# Mutating an antibody Fv against a bacterial cold-shock domain protein

The target is a bacterial protein containing a cold-shock domain (CSD): MNQGTIKRIFRDKGFGFIAADDGREVFFHRSELIGVEMEALSEGDSLTFEVIKGQKGPQAAKIKKT

The starting binder is an antibody Fv: VH: QVQLQQSGAEVKKPGSSVKVSCKASGGTDDFVVMSWVRQAPGQGLEWMGGIFPFFGETNYAQKFQGRVTITADESTSTAYMELSSLRSEDTAVYYCAQNFFGTTFYQYWGKGTLVTVSS VL: SYVLTQPPSASGTPGQRVAISCSGSNSNSKKPAVHWYQQLPGAAPKLLIYSNDFTESGVPDRFSGSNSGTSASLAISRLQSEDEADYYCAAKDLRLNVVVFGGGTKVTVL

Here is the predicted structure of the unmutated complex.
Amino acid sequence: MNQGTIKRIFRDKGFGFIAADDGREVFFHRSELIGVEMEALSEGDSLTFEVIKGQKGPQAAKIKKT
Amino acid sequence: QVQLQQSGAEVKKPGSSVKVSCKASGGTDDFVVMSWVRQAPGQGLEWMGGIFPFFGETNYAQKFQGRVTITADESTSTAYMELSSLRSEDTAVYYCAQNFFGTTFYQYWGKGTLVTVSS
Amino acid sequence: SYVLTQPPSASGTPGQRVAISCSGSNSNSKKPAVHWYQQLPGAAPKLLIYSNDFTESGVPDRFSGSNSGTSASLAISRLQSEDEADYYCAAKDLRLNVVVFGGGTKVTVL
């Protein structure tokens, strides 16, 4: 289980980036959000997630707001 | 696949400027960063700076701050790097490279542009 | 500023395992993810490993990366003659938000 904070969010595009606590920058897409909508997320919000291999780099899965 | 095509080699006099171009083709992503990395003969890779055209944001290595200007033309998918006040130690191969915004690794590289600074 | 330190050279015979370290200067902050590039003679750099341990598409599985938090490492198992190249680590200086390359390691296959 990984933790991090939202570094940048593009709500109208449906994605954003997490600054993970392990130092990685991790892409997320709204399709991986669990129990929260993109509209309720802001830069600086804390998240828990899994990291998987994506075509554009590390990607977050099973994302929950903490 | 993305292909990065760079402008041709240049020979410049000390004190002048050079502008190298890098045209991207084959990609459709609007959220790419174009960056410039140089390599002097027999030396390692040296990051110079990059541009995220979506916001017009630029970032430069401290060593080049004030001498380098990186720009982009979205309509032609082309990035430019201009280095001013050239010195002999600026002789190098200049690479452009592309990453997805939010990452710091370069999946695609141009073939390089040799810039030679000599009297 | 943030500095990445690599050994200047490494060598092995075909079939051996070679490992290259990449140590970051202490900046009192979280350690950034480390990426690895191969540069064959006369060629542009090529991405091998990104985000510590993810292998780029088309890179042989004998290339692997790790990051213990004090040092990152690139390992080449089953070393082959075509692996003779320069290898660079890279990471972001999190304070200045700029990319830094290590000094490079020349791998020689004996």

Every structure and binding outcome here is computed, and none comes from an experiment. The prefixes H: and L: mark the binder's heavy and light chains, and unprefixed residues belong to the target. Numbering runs sequentially along each chain, without an antibody scheme.

The site spans the target's strands and adjoining loops. The heavy chain covers an aromatic patch of Phe10, Phe15, Phe17 and Phe27, with salt bridges to Arg8 and Lys56. The light chain lies against Val51, Lys53 and Pro58, and also meets the charged residues Asp21, Arg24 and Glu25. Each step mutates the working design, meaning the best one so far.

1. Once H:Asp29→Gln is made, binding is expected to fall sharply relative to the starting design. In CDR-H1, the aspartate forms a salt bridge with target Lys56. Glutamine is polar but uncharged, so losing that attraction is a plausible cause, although the variant cannot be placed reliably on the target. The aspartate stays.

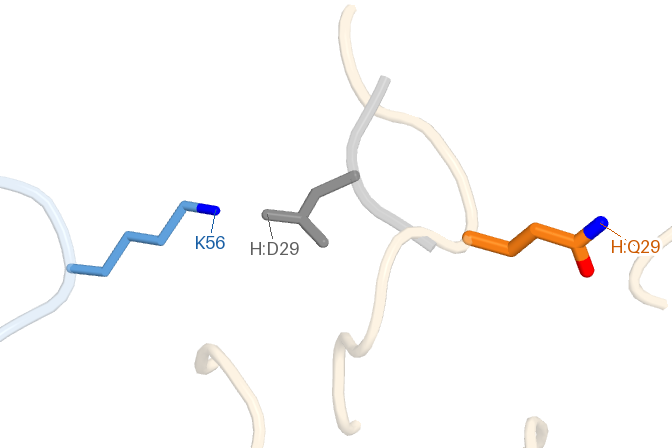
H:Asp29→Gln is laid onto the earlier pose beside target Lys56, with the old side chain in gray, the new one in orange and the target in blue. The close-ups each come from a single predicted structure, whose polar contacts are dashed; the description keeps to bonds found in a majority of the models.

2. In the L:Pro32→Phe/L:Lys92→Tyr variant, the binder's predicted hold on the target is weaker. The CDR-L1 proline only grazes target Gly23, while the CDR-L3 lysine pairs with Glu25 but sits near the like charge of Lys7. No dependable pose emerges. The added rings may be hard to accommodate, but their effects cannot be separated, and neither is kept.

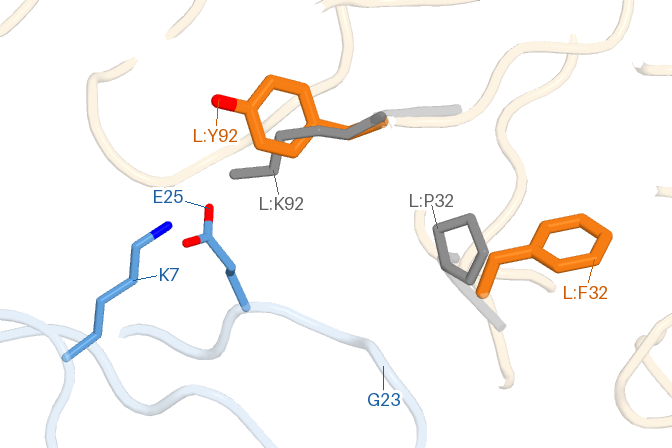
L:Lys92→Tyr and L:Pro32→Phe are shown with target Lys7, Gly23 and Glu25.

3. It would seem that H:Phe31→Trp/L:Pro32→Ser/L:Ala33→Leu/L:Phe54→Lys leaves predicted affinity far lower. Beforehand, H:Phe31 rests against target Phe10, Lys13 and Phe15, L:Pro32 skims Gly23, and L:Ala33 meets Arg24. In CDR-L2, L:Phe54 covers Val51, Lys53 and Pro58. The variant's placement is uncertain, but trading that ring for a positive charge near Lys53 could be costly, as could crowding from the tryptophan and leucine. The starting design stands.

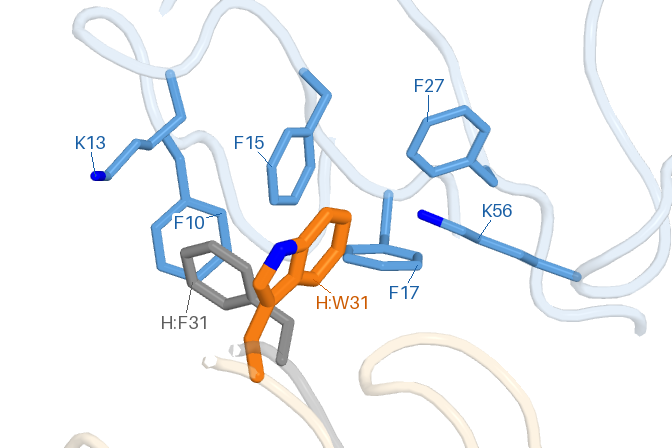
H:Phe31→Trp is laid onto the earlier pose among target Phe10, Lys13, Phe15, Phe17, Phe27 and Lys56.

4. By the model's reckoning, H:Phe55→Leu/H:Gly102→Pro/H:Thr103→Gly/L:Asn97→Asp makes a stronger binder than the working design. In CDR-H2, H:Leu55 keeps the contact with target Phe10 and gives up Arg8. In CDR-H3, H:Pro102 settles against Phe17 and Glu25, which glycine scarcely reached, while H:Gly103 drops the threonine's faint contacts with Glu25 and Lys56. H:Phe100 also leaves Phe17. L:Asp97 gains a salt bridge to Lys7 where asparagine had no lasting partner, though it lies near the negative Glu25. Proline may both fill space and stiffen the loop, but no single mutation can be credited. All four are carried forward.

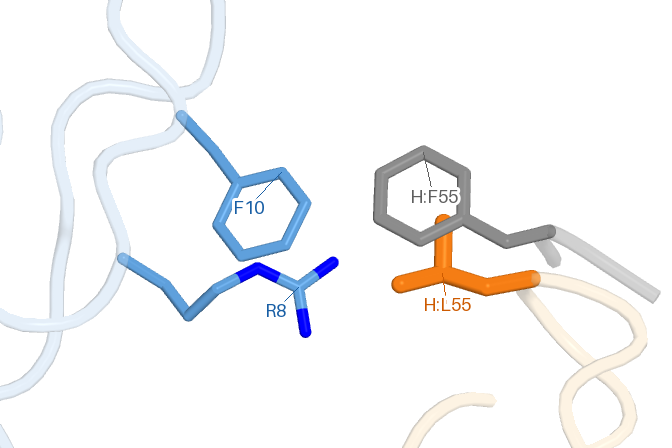
H:Phe55→Leu is shown with target Arg8 and Phe10.

5. With H:Pro102→Arg/H:Thr104→Asn/L:Phe54→Lys/L:Asp97→Pro in place, binding is expected to decrease greatly. The set removes the proline lying on target Phe17 and Glu25, the ring over Val51, Lys53 and Pro58, and the acid paired with Lys7. H:Thr104 has only a marginal contact with Glu25 to lose. Without a trustworthy pose, any of these changes could be responsible, and all are discarded.

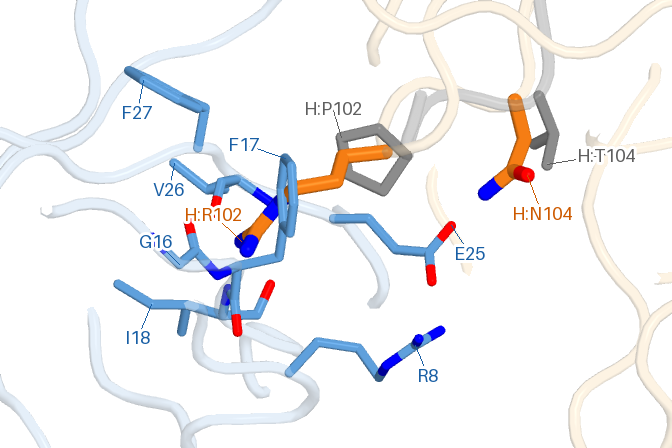
H:Pro102→Arg and H:Thr104→Asn are laid onto the earlier pose near target residues including Arg8, Phe17, Glu25 and Phe27.

6. In the H:Phe105→Ile/L:Pro32→Tyr/L:Asp53→Pro/L:Phe54→Leu variant, the modelled hold is much weaker. L:Pro32 and L:Asp53 hardly engage the target, but H:Phe105 lies on Gly57 and Pro58, and L:Phe54 on Val51, Lys53 and Pro58. Flat rings stack well against proline and exposed backbone, so branched replacements may fit poorly, and a new proline could distort CDR-L2. There is no reliable structure to distinguish these possibilities. The working design is unchanged.

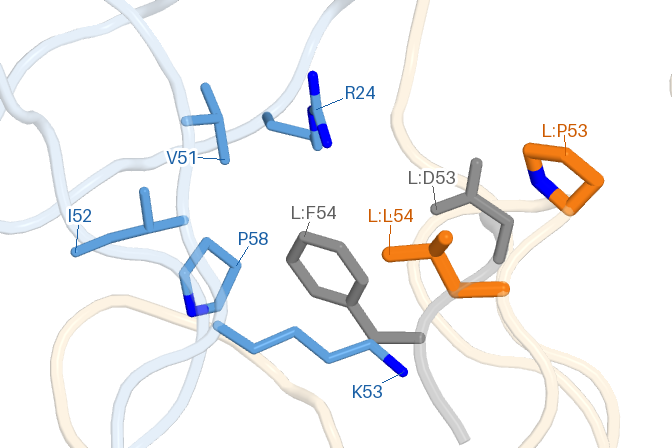
L:Phe54→Leu and L:Asp53→Pro are shown with target Arg24, Val51, Ile52, Lys53 and Pro58.

7. H:Phe31→Leu appears to leave computed affinity higher. In the working design, this phenylalanine now rests only on target Phe15, and leucine preserves that contact. Meanwhile, H:Pro102 gains packing against Phe27. A smaller hydrophobic side chain may let the heavy-chain loops sit more snugly on the aromatic patch. Because it comes alone, this mutation earns the credit, and it joins the working design.

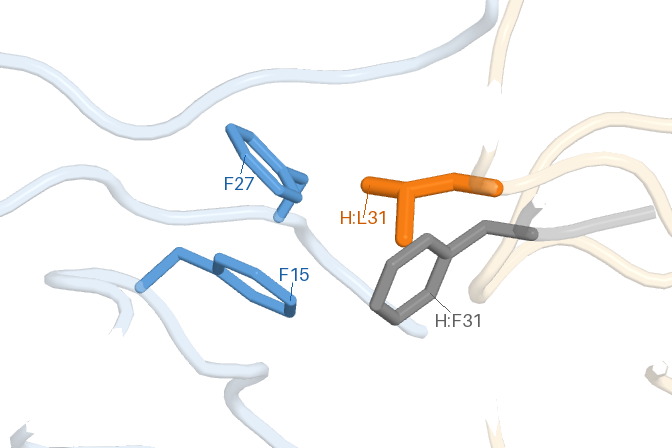
H:Phe31→Leu is shown with target Phe15 and Phe27.

8. The model rates H:Glu57→Arg/H:Phe100→Asp/L:Pro32→Leu/L:Asp97→Ala a far weaker binder than the working design. The salt bridge from H:Glu57 to target Arg8 gives way to neighbouring positive charges. H:Asp100 hardly reaches Lys56, which the ring lay against. L:Leu32 remains peripheral, and L:Ala97 loses touch with the target, whereas the aspartate sat near Glu25. The binder shifts: H:Asp30 pairs with Lys13 and H:Phe101 reaches Phe27 and Lys56, but H:Pro102 leaves Glu25 and Phe27. Repulsion at Arg8 is a likely contributor, though it is not isolated. Nothing is kept.

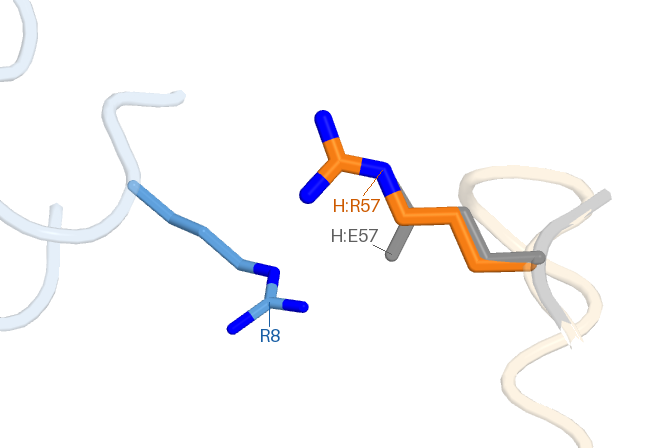
H:Glu57→Arg is shown beside target Arg8, with the old binder laid onto the new pose.

9. Once L:Pro32→Glu/L:Tyr50→Ile is introduced, binding is expected to drop steeply. L:Tyr50, a framework residue, spreads across target Lys53, Gly57 and Pro58 and hydrogen-bonds to the backbone of Gly54. Isoleucine retains only Pro58. L:Glu32 loses the proline's light touch on Gly23, and its neighbour L:Ala33 loses both a backbone hydrogen bond to Gly23 and packing against Arg24. New CDR-H1 contacts with Lys13, Phe17 and Phe27 apparently do not compensate. Both mutations are dropped.

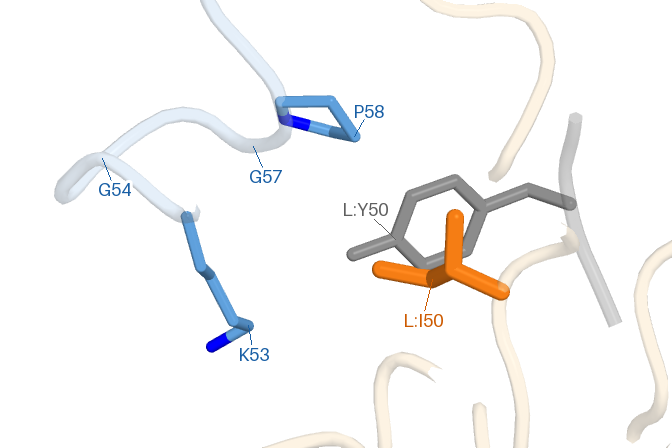
L:Tyr50→Ile is shown with target Lys53, Gly54, Gly57 and Pro58.

10. In the H:Phe101→Met/L:Lys92→Val variant, the predicted hold is stronger. Methionine keeps the ring's contact with target Phe17 but not Phe10. Valine makes no persistent contact, so the lysine's packing and salt bridge with Glu25 disappear, along with its closeness to the positive Lys7. Relief of that repulsion, or a better fit from flexible methionine, may outweigh the losses. The same lysine is removed without a net benefit in step 2, so the replacement or its companion mutation probably matters. Both mutations are carried forward.

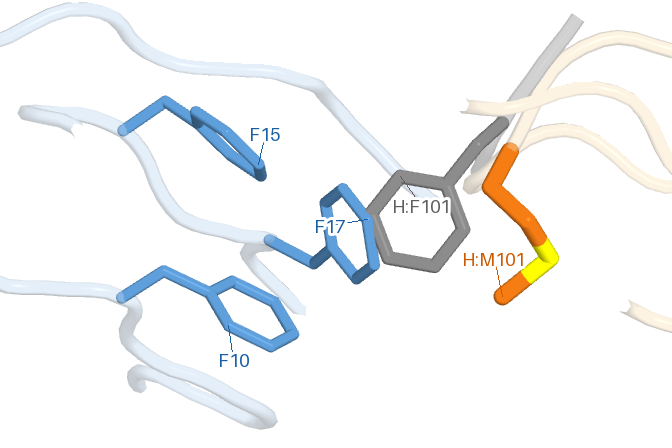
H:Phe101→Met is shown with target Phe10, Phe15 and Phe17.

11. It would seem that H:Phe105→Tyr/L:Lys30→Arg leaves modelled affinity much lower. Where phenylalanine sat against target Gly57 and Pro58, tyrosine only brushes them and Lys56, and H:Gln107 loses its hydrogen bond to the Gln55 backbone. L:Arg30 turns a glancing contact into a hydrogen bond to the Ala20 backbone, and L:Asp53 pairs with Arg24. The added hydroxyl may unsettle a close fit, costing more than the light chain gains. Both mutations look conservative, yet the pair is rejected.

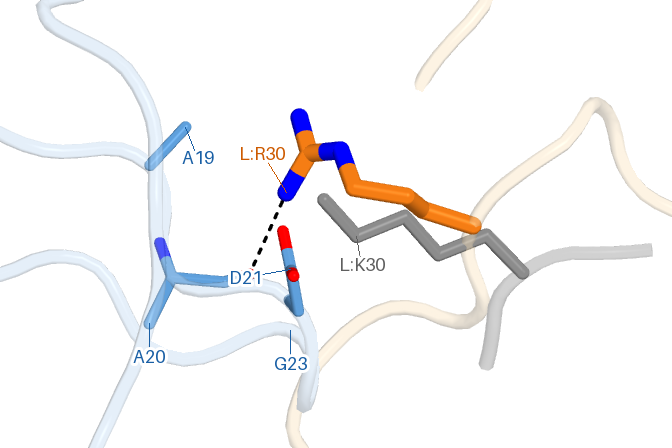
L:Lys30→Arg is shown with target Ala19, Ala20, Asp21 and Gly23.

12. By the model's estimate, H:Phe100→Asn gives a far weaker binder. Asparagine still lies against target Lys56, so the direct contact explains little. Elsewhere, H:Phe105 comes off Gly57 and H:Gln107 loses its bond to Gln55, although L:Lys30 gains a salt bridge with Asp21. The ring may help brace CDR-H3 against this target loop. The phenylalanine stays.

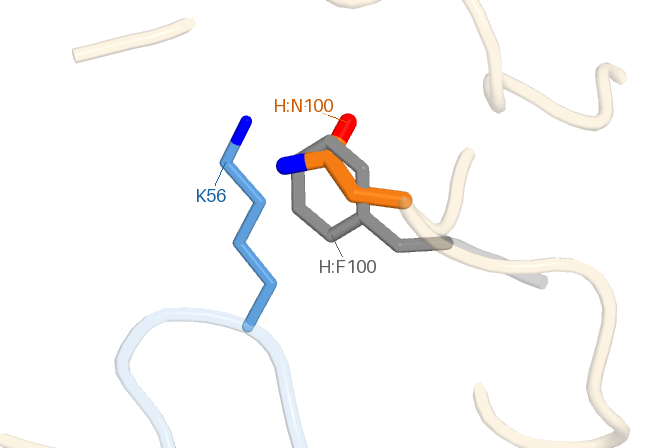
H:Phe100→Asn is shown beside target Lys56.

13. With H:Leu31→Phe/L:Pro32→Phe, binding is expected to decrease relative to the working design. H:Leu31 by now touches target Phe15, Phe17 and Phe27, whereas the restored ring meets Phe10 and Phe15. L:Phe32, like proline, stays at the margin. The light chain gains packing at Asp22 and Glu25, but the heavy chain loses contacts with Gln55, Lys56 and Gly57. The result agrees with step 7, though the second mutation may contribute. Neither is adopted.

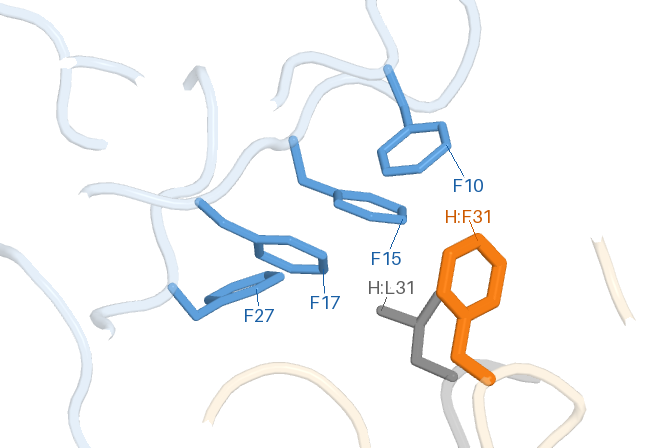
H:Leu31→Phe is shown with target Phe10, Phe15, Phe17 and Phe27.

14. In the H:Leu55→Met/H:Glu57→Gln/L:Phe54→Gly/L:Asp97→Glu variant, the computed hold is far weaker. Methionine preserves the hydrophobic character that faced target Phe10, and glutamate preserves the charge that just reached Lys7. The other mutations neutralize the partner of Arg8 and strip the ring from Val51, Lys53 and Pro58. These seem the likelier causes, but the variant has no credible pose to inspect. The working design stands.

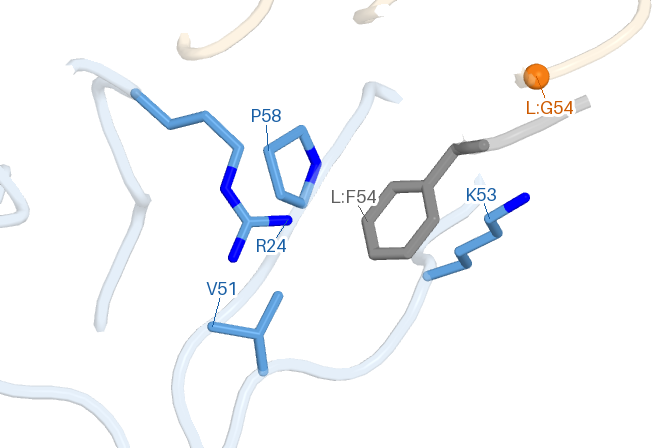
L:Phe54→Gly is shown with target Arg24, Val51, Lys53 and Pro58.

15. H:Phe54→Gly appears to leave predicted affinity lower. This heavy-chain ring, in CDR-H2, lies against target Phe10, Lys13 and Phe15. Glycine maintains none of those contacts, and H:Asp29 also loses its packing against Lys56. Uncovering part of the aromatic patch is the simplest explanation, perhaps compounded by a more flexible loop. The phenylalanine is retained.

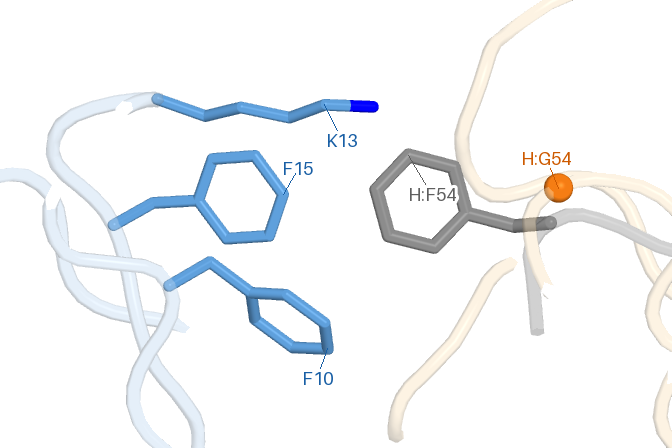
H:Phe54→Gly is shown with target Phe10, Lys13 and Phe15.

The best design combines the mutations of steps 4, 7 and 10, namely H:Phe31→Leu/H:Phe55→Leu/H:Phe101→Met/H:Gly102→Pro/H:Thr103→Gly/L:Lys92→Val/L:Asn97→Asp. It is predicted to bind far better than the start, and its interface is modelled with confidence.

Its sequence is: VH: QVQLQQSGAEVKKPGSSVKVSCKASGGTDDLVVMSWVRQAPGQGLEWMGGIFPFLGETNYAQKFQGRVTITADESTSTAYMELSSLRSEDTAVYYCAQNFMPGTFYQYWGKGTLVTVSS VL: SYVLTQPPSASGTPGQRVAISCSGSNSNSKKPAVHWYQQLPGAAPKLLIYSNDFTESGVPDRFSGSNSGTSASLAISRLQSEDEADYYCAAVDLRLDVVVFGGGTKVTVL

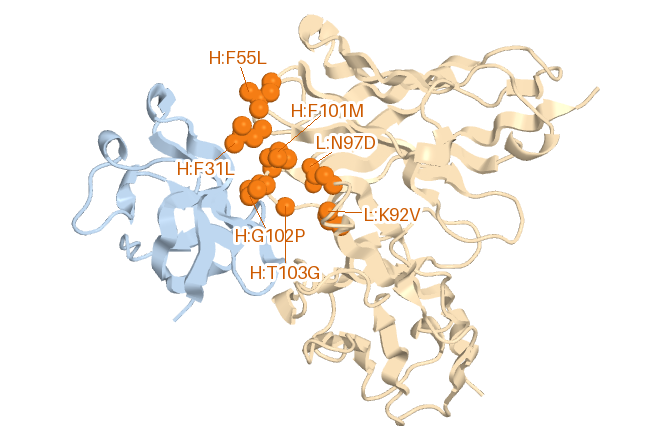
The final complex shows the target in pale blue and the binder in pale orange, with side chains that differ from the start as orange spheres.

Over the target's aromatic patch, the predictions favor hydrophobic side chains that need not all be aromatic: H:Leu31, H:Leu55, H:Met101 and H:Pro102, alongside the ring of H:Phe54. Single mutations support H:Leu31 and H:Phe54, while the others are favored only as parts of combinations.

Along the target stretch from Val51 to Pro58, they favor rings at H:Phe100, H:Phe105, L:Tyr50 and L:Phe54, with the clearest evidence at H:Phe100. Hydrogen bonds from H:Gln107 to Gln55, L:Thr55 to Lys53 and L:Ala33 to Gly23 accompany the packing. Acidic side chains are preferred at H:Asp29 and H:Glu57, opposite Lys56 and Arg8.

The predictions argue against neutralizing or reversing those charges and against replacing those rings, possibly even with tyrosine at H:Phe105. They offer no support for changing L:Pro32, although it is never mutated alone. Above all, they discourage trading the fit against target Gln55 through Pro58 for extra polar contacts elsewhere.